Student: The target is a chemotaxis phosphatase CheX-like domain-containing protein.

Target sequence: MLNSVKEAAENFCTHQIGASCEIKEAPTDKRTLIAYIDIQAQDGSKNRIYIASDNDFMQRVSKLFLEEDKSNENTLKDMTLETANLIVGSAKVIAEELGMPYTIGTPHFEKIGMFDFDYDELKVIYIDNDELIIAIKELDV

Starting binder: SLEEALAEIERHFRNGYLDQRQVPFITAYLREQIAELEAEGSSDARERIARKRAVIERLGELLERSPEWHRERREEALRAAQ

The two are predicted to dock like this:
């Protein structure tokens, strides 16, 4: 289940953005746009999937989907939510192929700031100096 | 240019993260979110709905150019050239 989200996030960055990606396991102090989606497996377990990125990373996403070369921050906040939708939605298809279906909640924009949330797993993907954080936190139900 | 940007995106899609199963599911999921936004009627709902529809449209365009489709067509062209 959680590996499906990691695979989807890496595939999105590698294949859709199409840049050389560096992966690290610790966040930086960078100002990020932060969103999350909660998912729930059939056994009742819940996980929070955080997506956090700097504005320049989301500008790449905005160019991809909206054809905008320069976007205001409200647009980039929306693109953060849409990136969460894409990664978690793609991960659901992968998880269903493995016999581990889950339901996807509504995306929520959390805040703009340093990523300082608790997590069980985290990856940071860079394209040049542009940063995307994907973090997974198991929630108590 | 826009045409050049689209061509670059298409080259990056050709080894396909998004396929025939993922795009229809994500599209349906986004349409559910659009319906919720329409029911809520918040002041920013129109802009958010428009952006989601643009994402849906772009996903459909990118699906038509999936890497599996392009790989198969390239292999067919190479065989035909022999």
């Amino acid at each position: 289940m959680l590996n499906s989200v990691k695979e989807a996030a890496e595939n999105f960055c590698t294949h859709q953005i199409g840049a050389s990606c560096e992966i690290k396991e610790a966040p930086t102090d960078k100002r990020t746009l932060i969103a999350y989606i909660d998912i729930q497996a059939q056994d009742g377990s819940k996980n929070r999937i955080y997506i956090a990125s700097d504005n320049d990373f989301m500008q790449r996403v905005s160019k991809l989907f909206l054809e905008e070369d320069k976007s205001n921050e409200n647009t980039l906040k929306d693109m953060t939510l849409e990136t969460a939708n894409l990664i978690v939605g793609s991960a659901k298809v992968i998880a269903e192929e493995l016999g581990m279906p889950y339901t996807i909640g509504t995306p929520h924009f959390e805040k703009i700031g340093m990523f300082d949330f608790d997590y069980d797993e985290l990856k940071v993907i860079y394209i040049d100096n542009d940063e995307l954080i994907i973090a997974i936190k198991e929630l108590d139900v | 240019s826009l045409e050049e940007a689209l061509a670059e995106i298409e080259r990056h899609f050709r080894n396909g993260y998004l396929d025939q199963r993922q795009v229809p599911f994500i599209t349906a999921y986004l349409r559910e979110q659009i319906a919720e936004l329409e029911a809520e009627g918040s002041s920013d709902a129109r802009e958010r709905i428009a952006r989601k529809r643009a994402v849906i449209e772009r996903l459909g365009e990118l699906l038509e150019r999936s890497p599996e489709w392009h790989r198969e067509r390239r292999e067919e062209a190479l065989r035909a050239a022999q």

All structures and effects on binding discussed here are computed predictions, with no laboratory measurement behind them.

The first variant carries I9Y and L59I. The binder's Ile9, in helix 1, has no steady contact, while Leu59, in helix 2, rests against target Phe65 and Leu86. Do these mutations improve complementarity at the interface?

Tutor: No, predicted binding is about unchanged, so the starting design remains the running best. Tyr9 finds no partner, and Ile59 only grazes target Phe65. The binder shifts, and its Asn15 gains a backbone hydrogen bond to target Asn11, which may offset the lost packing.

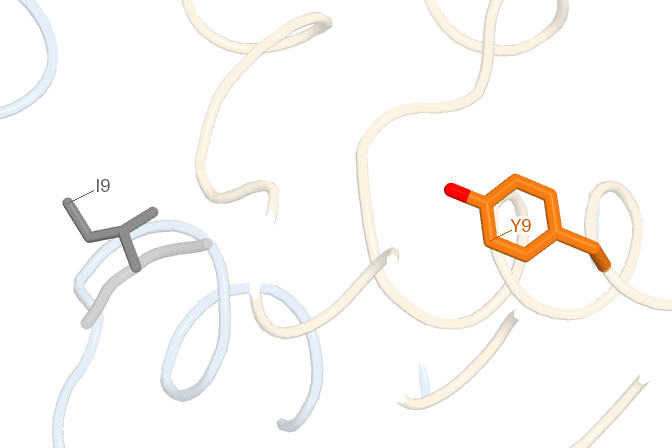
I9Y, with the old binder laid onto the new pose and no target residue near enough to draw; close-ups show old side chains gray, new ones orange and target residues blue. Each close-up shows one of several predicted models, with close polar atoms joined by dashes; the discussion ignores those that don't recur across predictions.

Student: The binder's Leu6, in helix 1, has no regular partner, and Val55, in helix 2, sits against target Phe65. Say whether L6H with V55H raises predicted binding.

Tutor: It doesn't; it lowers it. The binder can no longer be placed reliably, so its new contacts are unknown. A larger, polar histidine may suit the target's phenyl ring less well than valine, though L6H could also disturb the binder's fold.

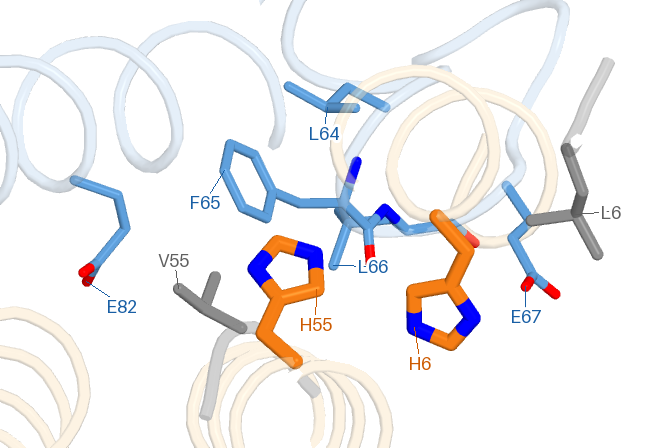
V55H and L6H laid onto the earlier pose, with target Leu64, Phe65, Leu66 and Glu82.

Student: Next come Y17K and K52Y. The binder's Tyr17, in helix 1, makes no lasting contact, while Lys52, in helix 2, forms a salt bridge with target Glu82. Can this variant out-bind the running best?

Tutor: No, it is predicted to fall short, and no dependable pose emerges. Tyrosine cannot supply the positive charge that pairs with target Glu82, a plausible cause, although the two mutations are not separated here.

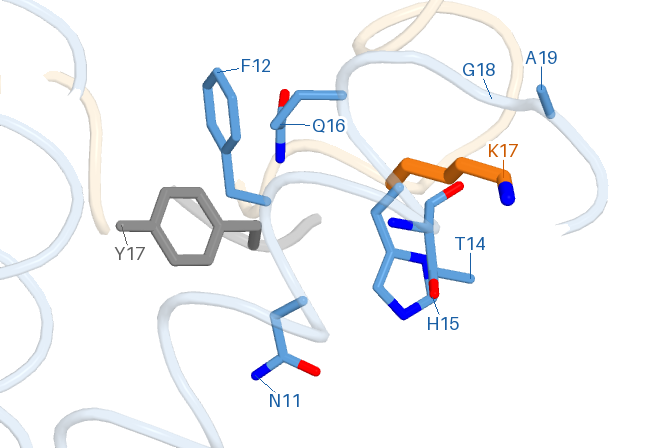
Y17K laid onto the earlier pose, near target Asn11, Thr14, His15 and Gln16.

Student: In binder helix 1, Ile26 lies against target Leu86, Gly89 and Ser90. Tyr29 contacts target Asn85 and Ile104 and hydrogen-bonds to the backbone of Gly105. Judge the I26W, Y29L variant: does binding drop?

Tutor: Yes, predicted binding drops, and the placement becomes uncertain. Tryptophan may be too bulky so close to the target helix, and leucine has no hydroxyl to preserve the hydrogen bond.

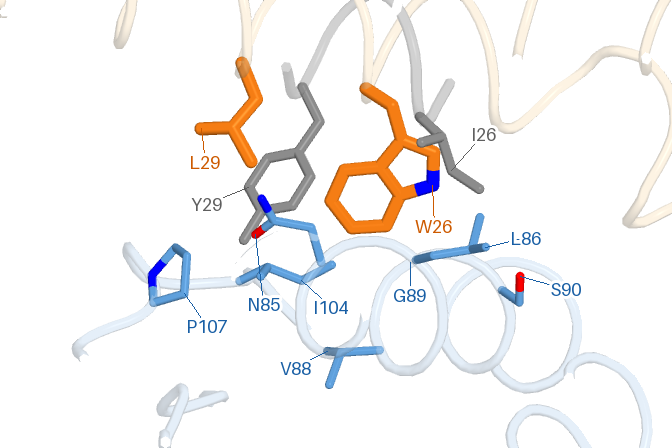
I26W and Y29L with target Asn85, Leu86, Gly89, Ser90 and Ile104.

Student: The binder's Phe25, in helix 1, nestles among target Gly89, Lys92, Val93 and Ile104. Arg51, in helix 2, hydrogen-bonds to target Thr75 and forms a salt bridge with Asp78. Do F25Y and R51Q improve complementarity?

Tutor: No, modelled binding worsens, with no trustworthy pose to inspect. Glutamine gives up the charge pairing, while tyrosine may push a hydroxyl into a largely nonpolar patch. Either could be responsible.

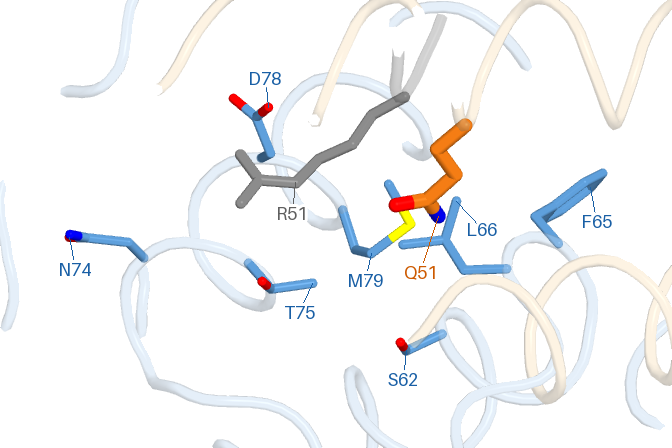
R51Q laid onto the earlier pose, with target Leu66, Thr75, Asp78 and Met79.

Student: The binder's Phe13, in helix 1, leans on target Gln16, and its Tyr17 has no steady partner. Say whether F13V with Y17K raises predicted binding.

Tutor: It doesn't; binding is roughly flat in the prediction, and neither mutation is kept. In a shifted pose, Val13 meets target Asn11, Lys17 brushes target His15, and binder Arg58 loses its salt bridge to target Glu67. The aromatic rings at these two positions seem dispensable.

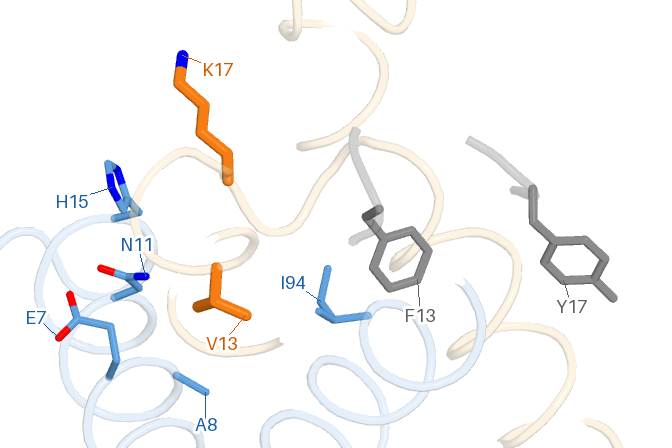
F13V and Y17K, with the old binder laid onto the new pose, near target Glu7, Asn11 and His15.

Student: Now take L18E and Q33E, both in helix 1. Leu18 only skims target Ser90, while Gln33 hydrogen-bonds to target Asn85 and touches Pro107. Can this variant out-bind the running best?

Tutor: No, it probably falls short, though the prediction leaves some doubt. Its pose is unresolved. Glutamate cannot donate a hydrogen bond as glutamine can, and two added negative charges may be unwelcome on a target face rich in acidic residues.

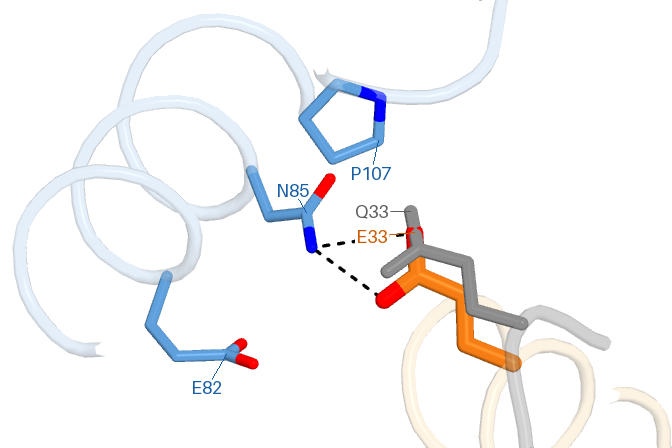
Q33E with target Glu82, Asn85 and Pro107.

Student: Neither His12 nor Tyr17 in binder helix 1 holds a steady contact. Judge the H12Y, Y17L variant: does binding drop?

Tutor: Yes, computed binding drops, and the binder has no convincing placement. The contacts don't explain this loss.

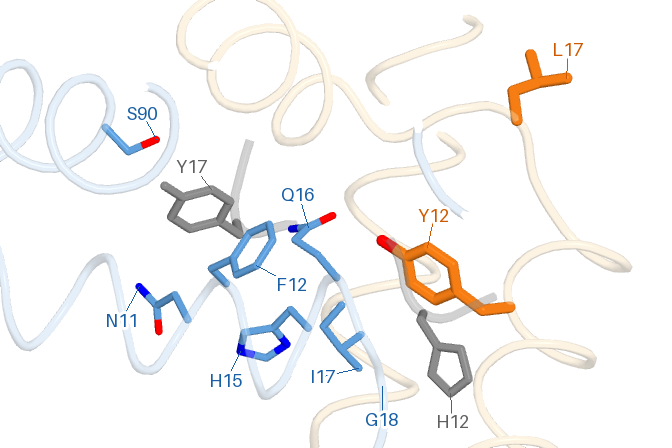
H12Y and Y17L laid onto the earlier pose, with target Asn11, His15, Gln16 and Ser90.

Student: What about Y17K with Y29M? The binder's Tyr17 lacks a partner, while Tyr29 touches target Asn85 and Ile104 and bonds to the Gly105 backbone. Does this pair improve complementarity?

Tutor: Yes, predicted binding improves, and this variant becomes the running best. The pose shifts, with Lys17 lying against target His15 and Met29 keeping the contacts with target Asn85 and Ile104. The Gly105 bond disappears, as do binder Gln33's contact with target Pro107 and binder Arg58's bridge to target Glu67. Flexible methionine may fit this patch more easily than a rigid ring. Y17K brings no gain in its earlier pairings, which hints at Met29 or the combination without isolating either.

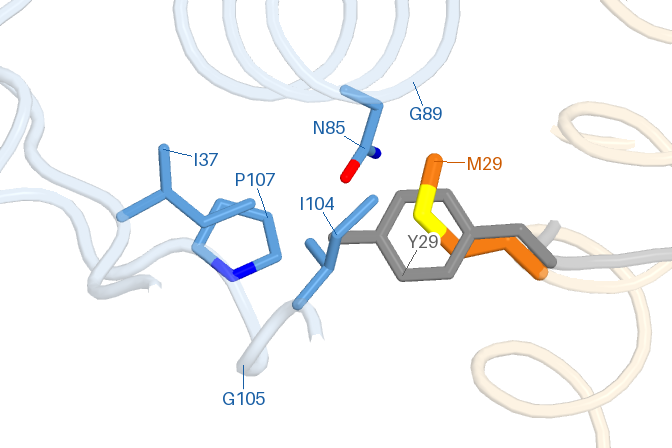
Y29M with target Asn85, Ile104, Gly105 and Pro107.

Student: In this new running best, Asn15 and Asp19 of helix 1 make no consistent target contact. Say whether N15Q with D19E raises predicted binding.

Tutor: It does, and both mutations are carried forward. Gln15 hydrogen-bonds to target Asn11 and rests against Asn11 and His15, while Glu19 hydrogen-bonds to target Gln16. As the pose shifts, binder Arg48 gains a salt bridge to target Asp78, and binder Lys52 settles against target Glu82. Each mutation adds one methylene while keeping the polar end group, so extra reach is a likely explanation.

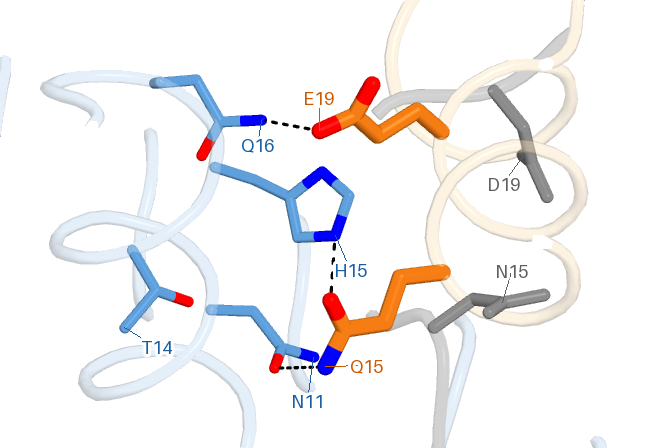
N15Q and D19E with target Asn11, Thr14, His15 and Gln16.

Student: Q15T changes that glutamine beside target Asn11 and His15, and I26T changes the isoleucine against target Leu86, Gly89 and Ser90. Can this variant out-bind the running best?

Tutor: No, it is predicted to fall far short. Thr15 has no steady contact, and Thr26 scarcely reaches target Leu86. Binder Gln22 also loses its bond to the target's Ser90 backbone and its contact with Val93, and new packing by binder Val55 and Leu62 does not compensate. Threonine seems too short at 15, and too small and polar at 26.

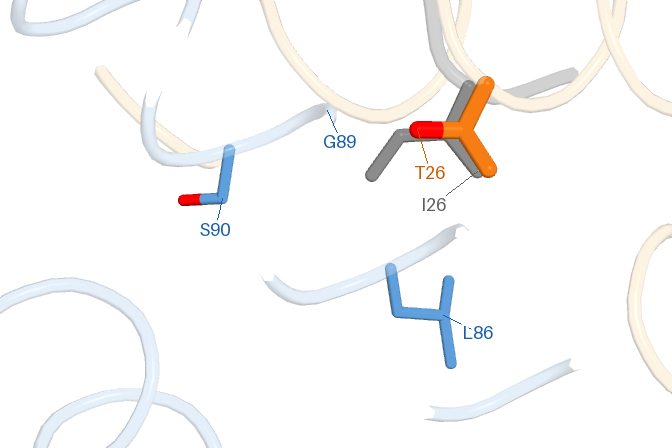
I26T with target Leu86, Gly89 and Ser90.

Student: The binder's Arg21, in helix 1, forms a salt bridge with target Glu97, and its Leu59 covers target Phe65 and Leu86. Judge the R21T, L59I variant: does binding drop?

Tutor: Yes, predicted binding drops sharply, leaving no reliable pose. L59I is tolerated in the first variant, so suspicion leans toward the lost salt bridge, though that earlier comparison involves a different background.

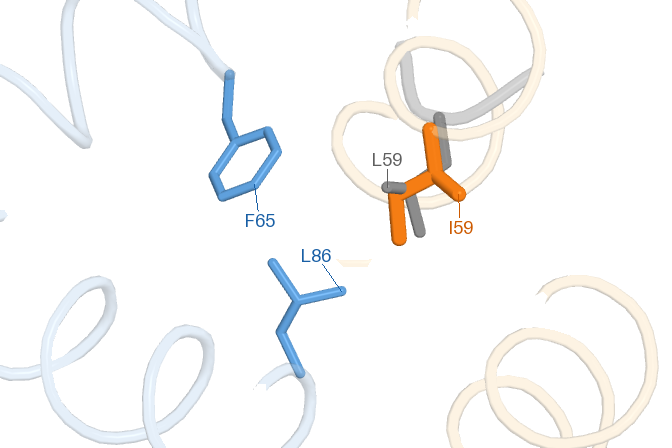
L59I with target Phe65 and Leu86.

Student: The binder's Met29 contacts target Asn85 and Ile104, while Ala54, in helix 2, just grazes target Phe65 and Leu66. Do M29Q and A54R improve complementarity?

Tutor: No, modelled binding worsens greatly, and the docking is uncertain. Glutamine is close to methionine in length, but its amide may be a poor partner for target Ile104. Arginine also brings bulk and charge beside a hydrophobic patch, so both mutations could hurt.

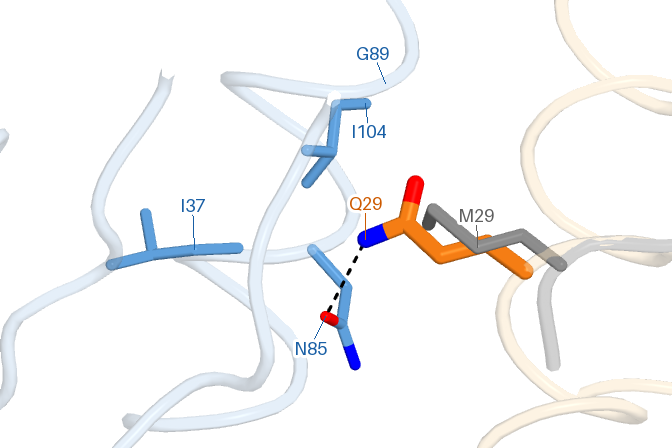
M29Q with target Ile37, Asn85, Gly89 and Ile104.

Student: The binder's Glu19 bonds to target Gln16, and its Phe25 sits among target Gly89, Lys92, Val93 and Ile104. Say whether E19D with F25H raises predicted binding.

Tutor: It doesn't; it lowers it a great deal. The pose moves, Asp19 has no steady partner, and His25 retains only target Val93. Binder Lys52 also stops packing against target Glu82. Aspartate probably lacks the reach, and the smaller, more polar histidine probably covers the patch poorly.

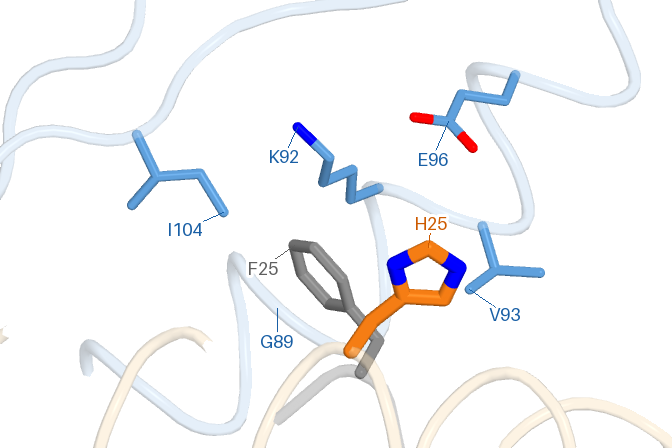
F25H with target Gly89, Lys92, Val93, Glu96 and Ile104.

Student: R21I replaces the arginine paired with target Glu97, and Q33R replaces the glutamine bonded to target Asn85. Can this variant out-bind the running best?

Tutor: No, it falls far short in the prediction, with no clear binding arrangement. Isoleucine, like threonine before it, cannot form the salt bridge, and arginine may be too long to reproduce glutamine's hydrogen bond.

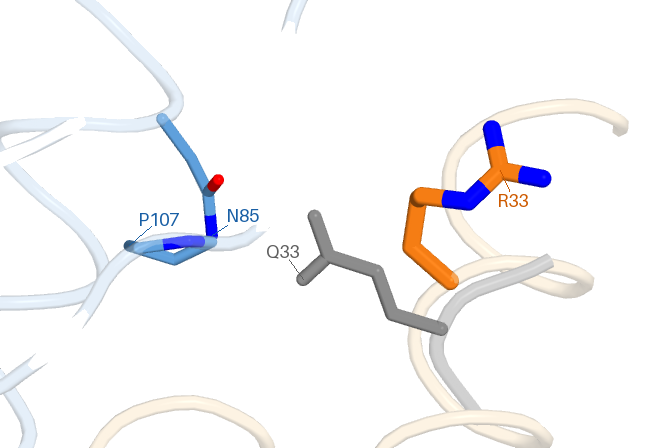
Q33R laid onto the earlier pose, with target Asn85 and Pro107.

Student: The binder's His12 now lightly touches target His15, and its Glu19 bonds to target Gln16. Judge the H12K, E19D variant: does binding drop?

Tutor: Yes, computed binding drops steeply. Lys12 gains a salt bridge with target Glu97, but Asp19 loses contact, and binder Lys52 again loses its packing against target Glu82. Both E19D variants share these losses, suggesting that length at 19 matters, although neither isolates it. A new salt bridge does not guarantee a better design.

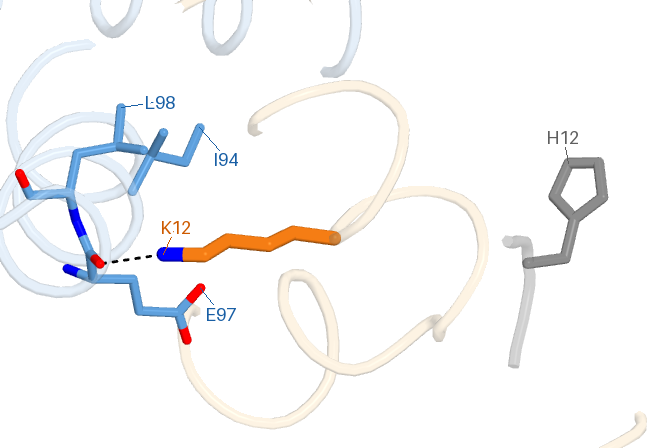
H12K, with the old binder laid onto the new pose, near target Ile94, Glu97 and Leu98.

Student: The binder's Arg31, in helix 1, and Glu47, in helix 2, have no steady target contacts. Do R31E and E47L improve complementarity?

Tutor: Yes, predicted binding improves, and both join the running best. Neither new residue engages the target. Elsewhere, binder Arg14 gains a salt bridge with target Glu7, and binder His70 meets target His15. Binder Glu19 loses its bond to target Gln16, and in this design bonds to target His15. Direct contacts at the mutated sites don't explain the gain; an indirect effect on helix packing or charge distribution is possible.

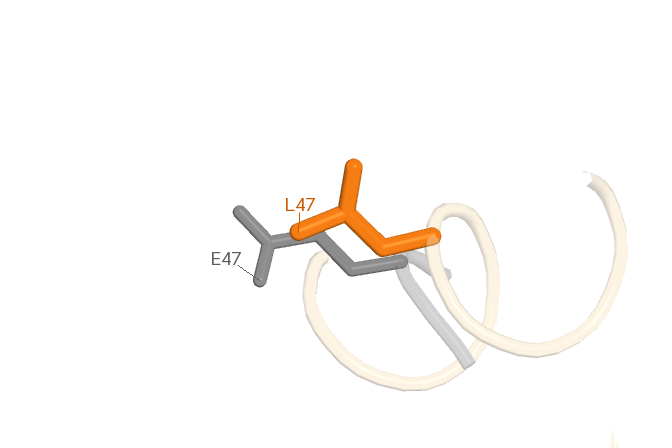
E47L, with no target residue near enough to draw.

Student: The binder's Arg21 now lies along target Val93 while pairing with Glu97, and its Gln33 still bonds to target Asn85. Say whether R21Y with Q33N raises predicted binding.

Tutor: It doesn't; it lowers it severely, and no credible pose remains. Tyrosine removes the charge, and asparagine may be too short for the hydrogen bond. Every replacement at 21 or 33 accompanies a loss or a probable loss, though always alongside a second mutation.

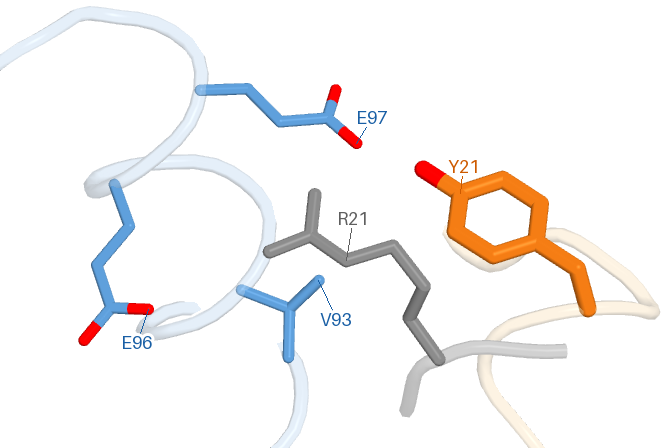
R21Y laid onto the earlier pose, with target Val93, Glu96 and Glu97.

Student: Consider R51Y with H70N, both in helix 2. Arg51 touches target Leu66, hydrogen-bonds to Thr75 and forms a salt bridge with Asp78, while His70 rests on target His15. Can this variant out-bind the running best?

Tutor: No, it is predicted to fall far short. Tyr51 keeps the packing and the hydrogen bond, even adding target Met79, but the salt bridge is gone. Binder Asn70 and Glu19 both lose target His15, and binder Arg21 leaves target Val93, while binder Gln15 and Val55 gain some packing. Added surface contact apparently cannot make up for the lost charge pair and the disruption around target His15.

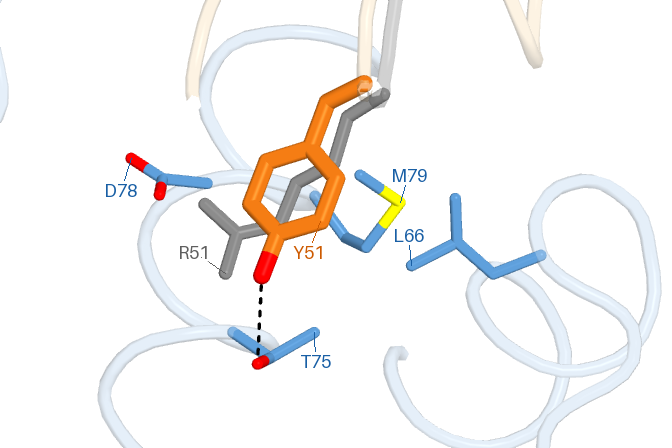
R51Y with target Leu66, Thr75, Asp78 and Met79.

Student: Which design is best overall?

Tutor: The one carrying N15Q, Y17K, D19E, Y29M, R31E and E47L. It is predicted to bind far better than the start, with a confidently modelled interface.

Final binder: SLEEALAEIERHFRQGKLEQRQVPFITAMLEEQIAELEAEGSSDARLRIARKRAVIERLGELLERSPEWHRERREEALRAAQ

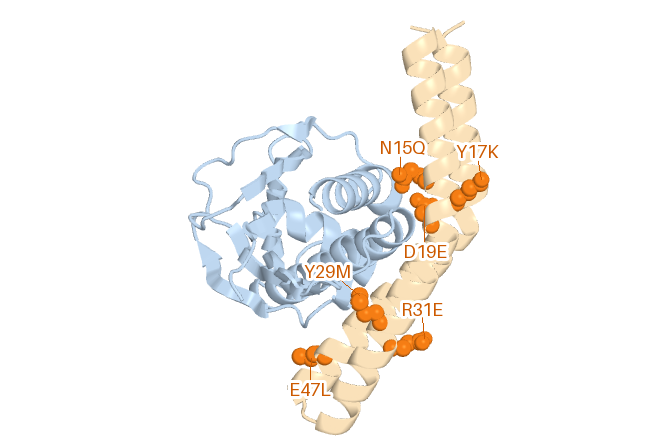
The whole final complex, with the target pale blue, the binder pale orange and side chains that differ from the start as orange spheres.

Student: What does this target want from a binder?

Tutor: The predictions favor a nonpolar center flanked by charge pairs, though paired mutations make each position's role an inference. On binder helix 1, that means phenylalanine at 25 against target Val93 and Ile104, isoleucine at 26 against target Leu86 and Gly89, and flexible methionine at 29 beside target Asn85. On helix 2, Val55 and Leu59 cover target Phe65 and Leu86.

Around that center, they favor positive binder residues facing the target's acids: Arg14 with Glu7, Arg21 with Glu97, Arg48 and Arg51 with Asp78, and Lys52 with Glu82. They also favor polar side chains long enough to hydrogen-bond, with binder Gln15, Glu19 and Gln33 reaching target Asn11, His15 and Asn85, respectively. Away from the interface, binder Glu31 and Leu47 are favored as a pair.

The changes they disfavor in the binder are removing the positive charge at 21, 51 or 52, shortening 15, 19 or 33, adding polarity at 25, 26, 29 or 55, and crowding 26 with a large ring.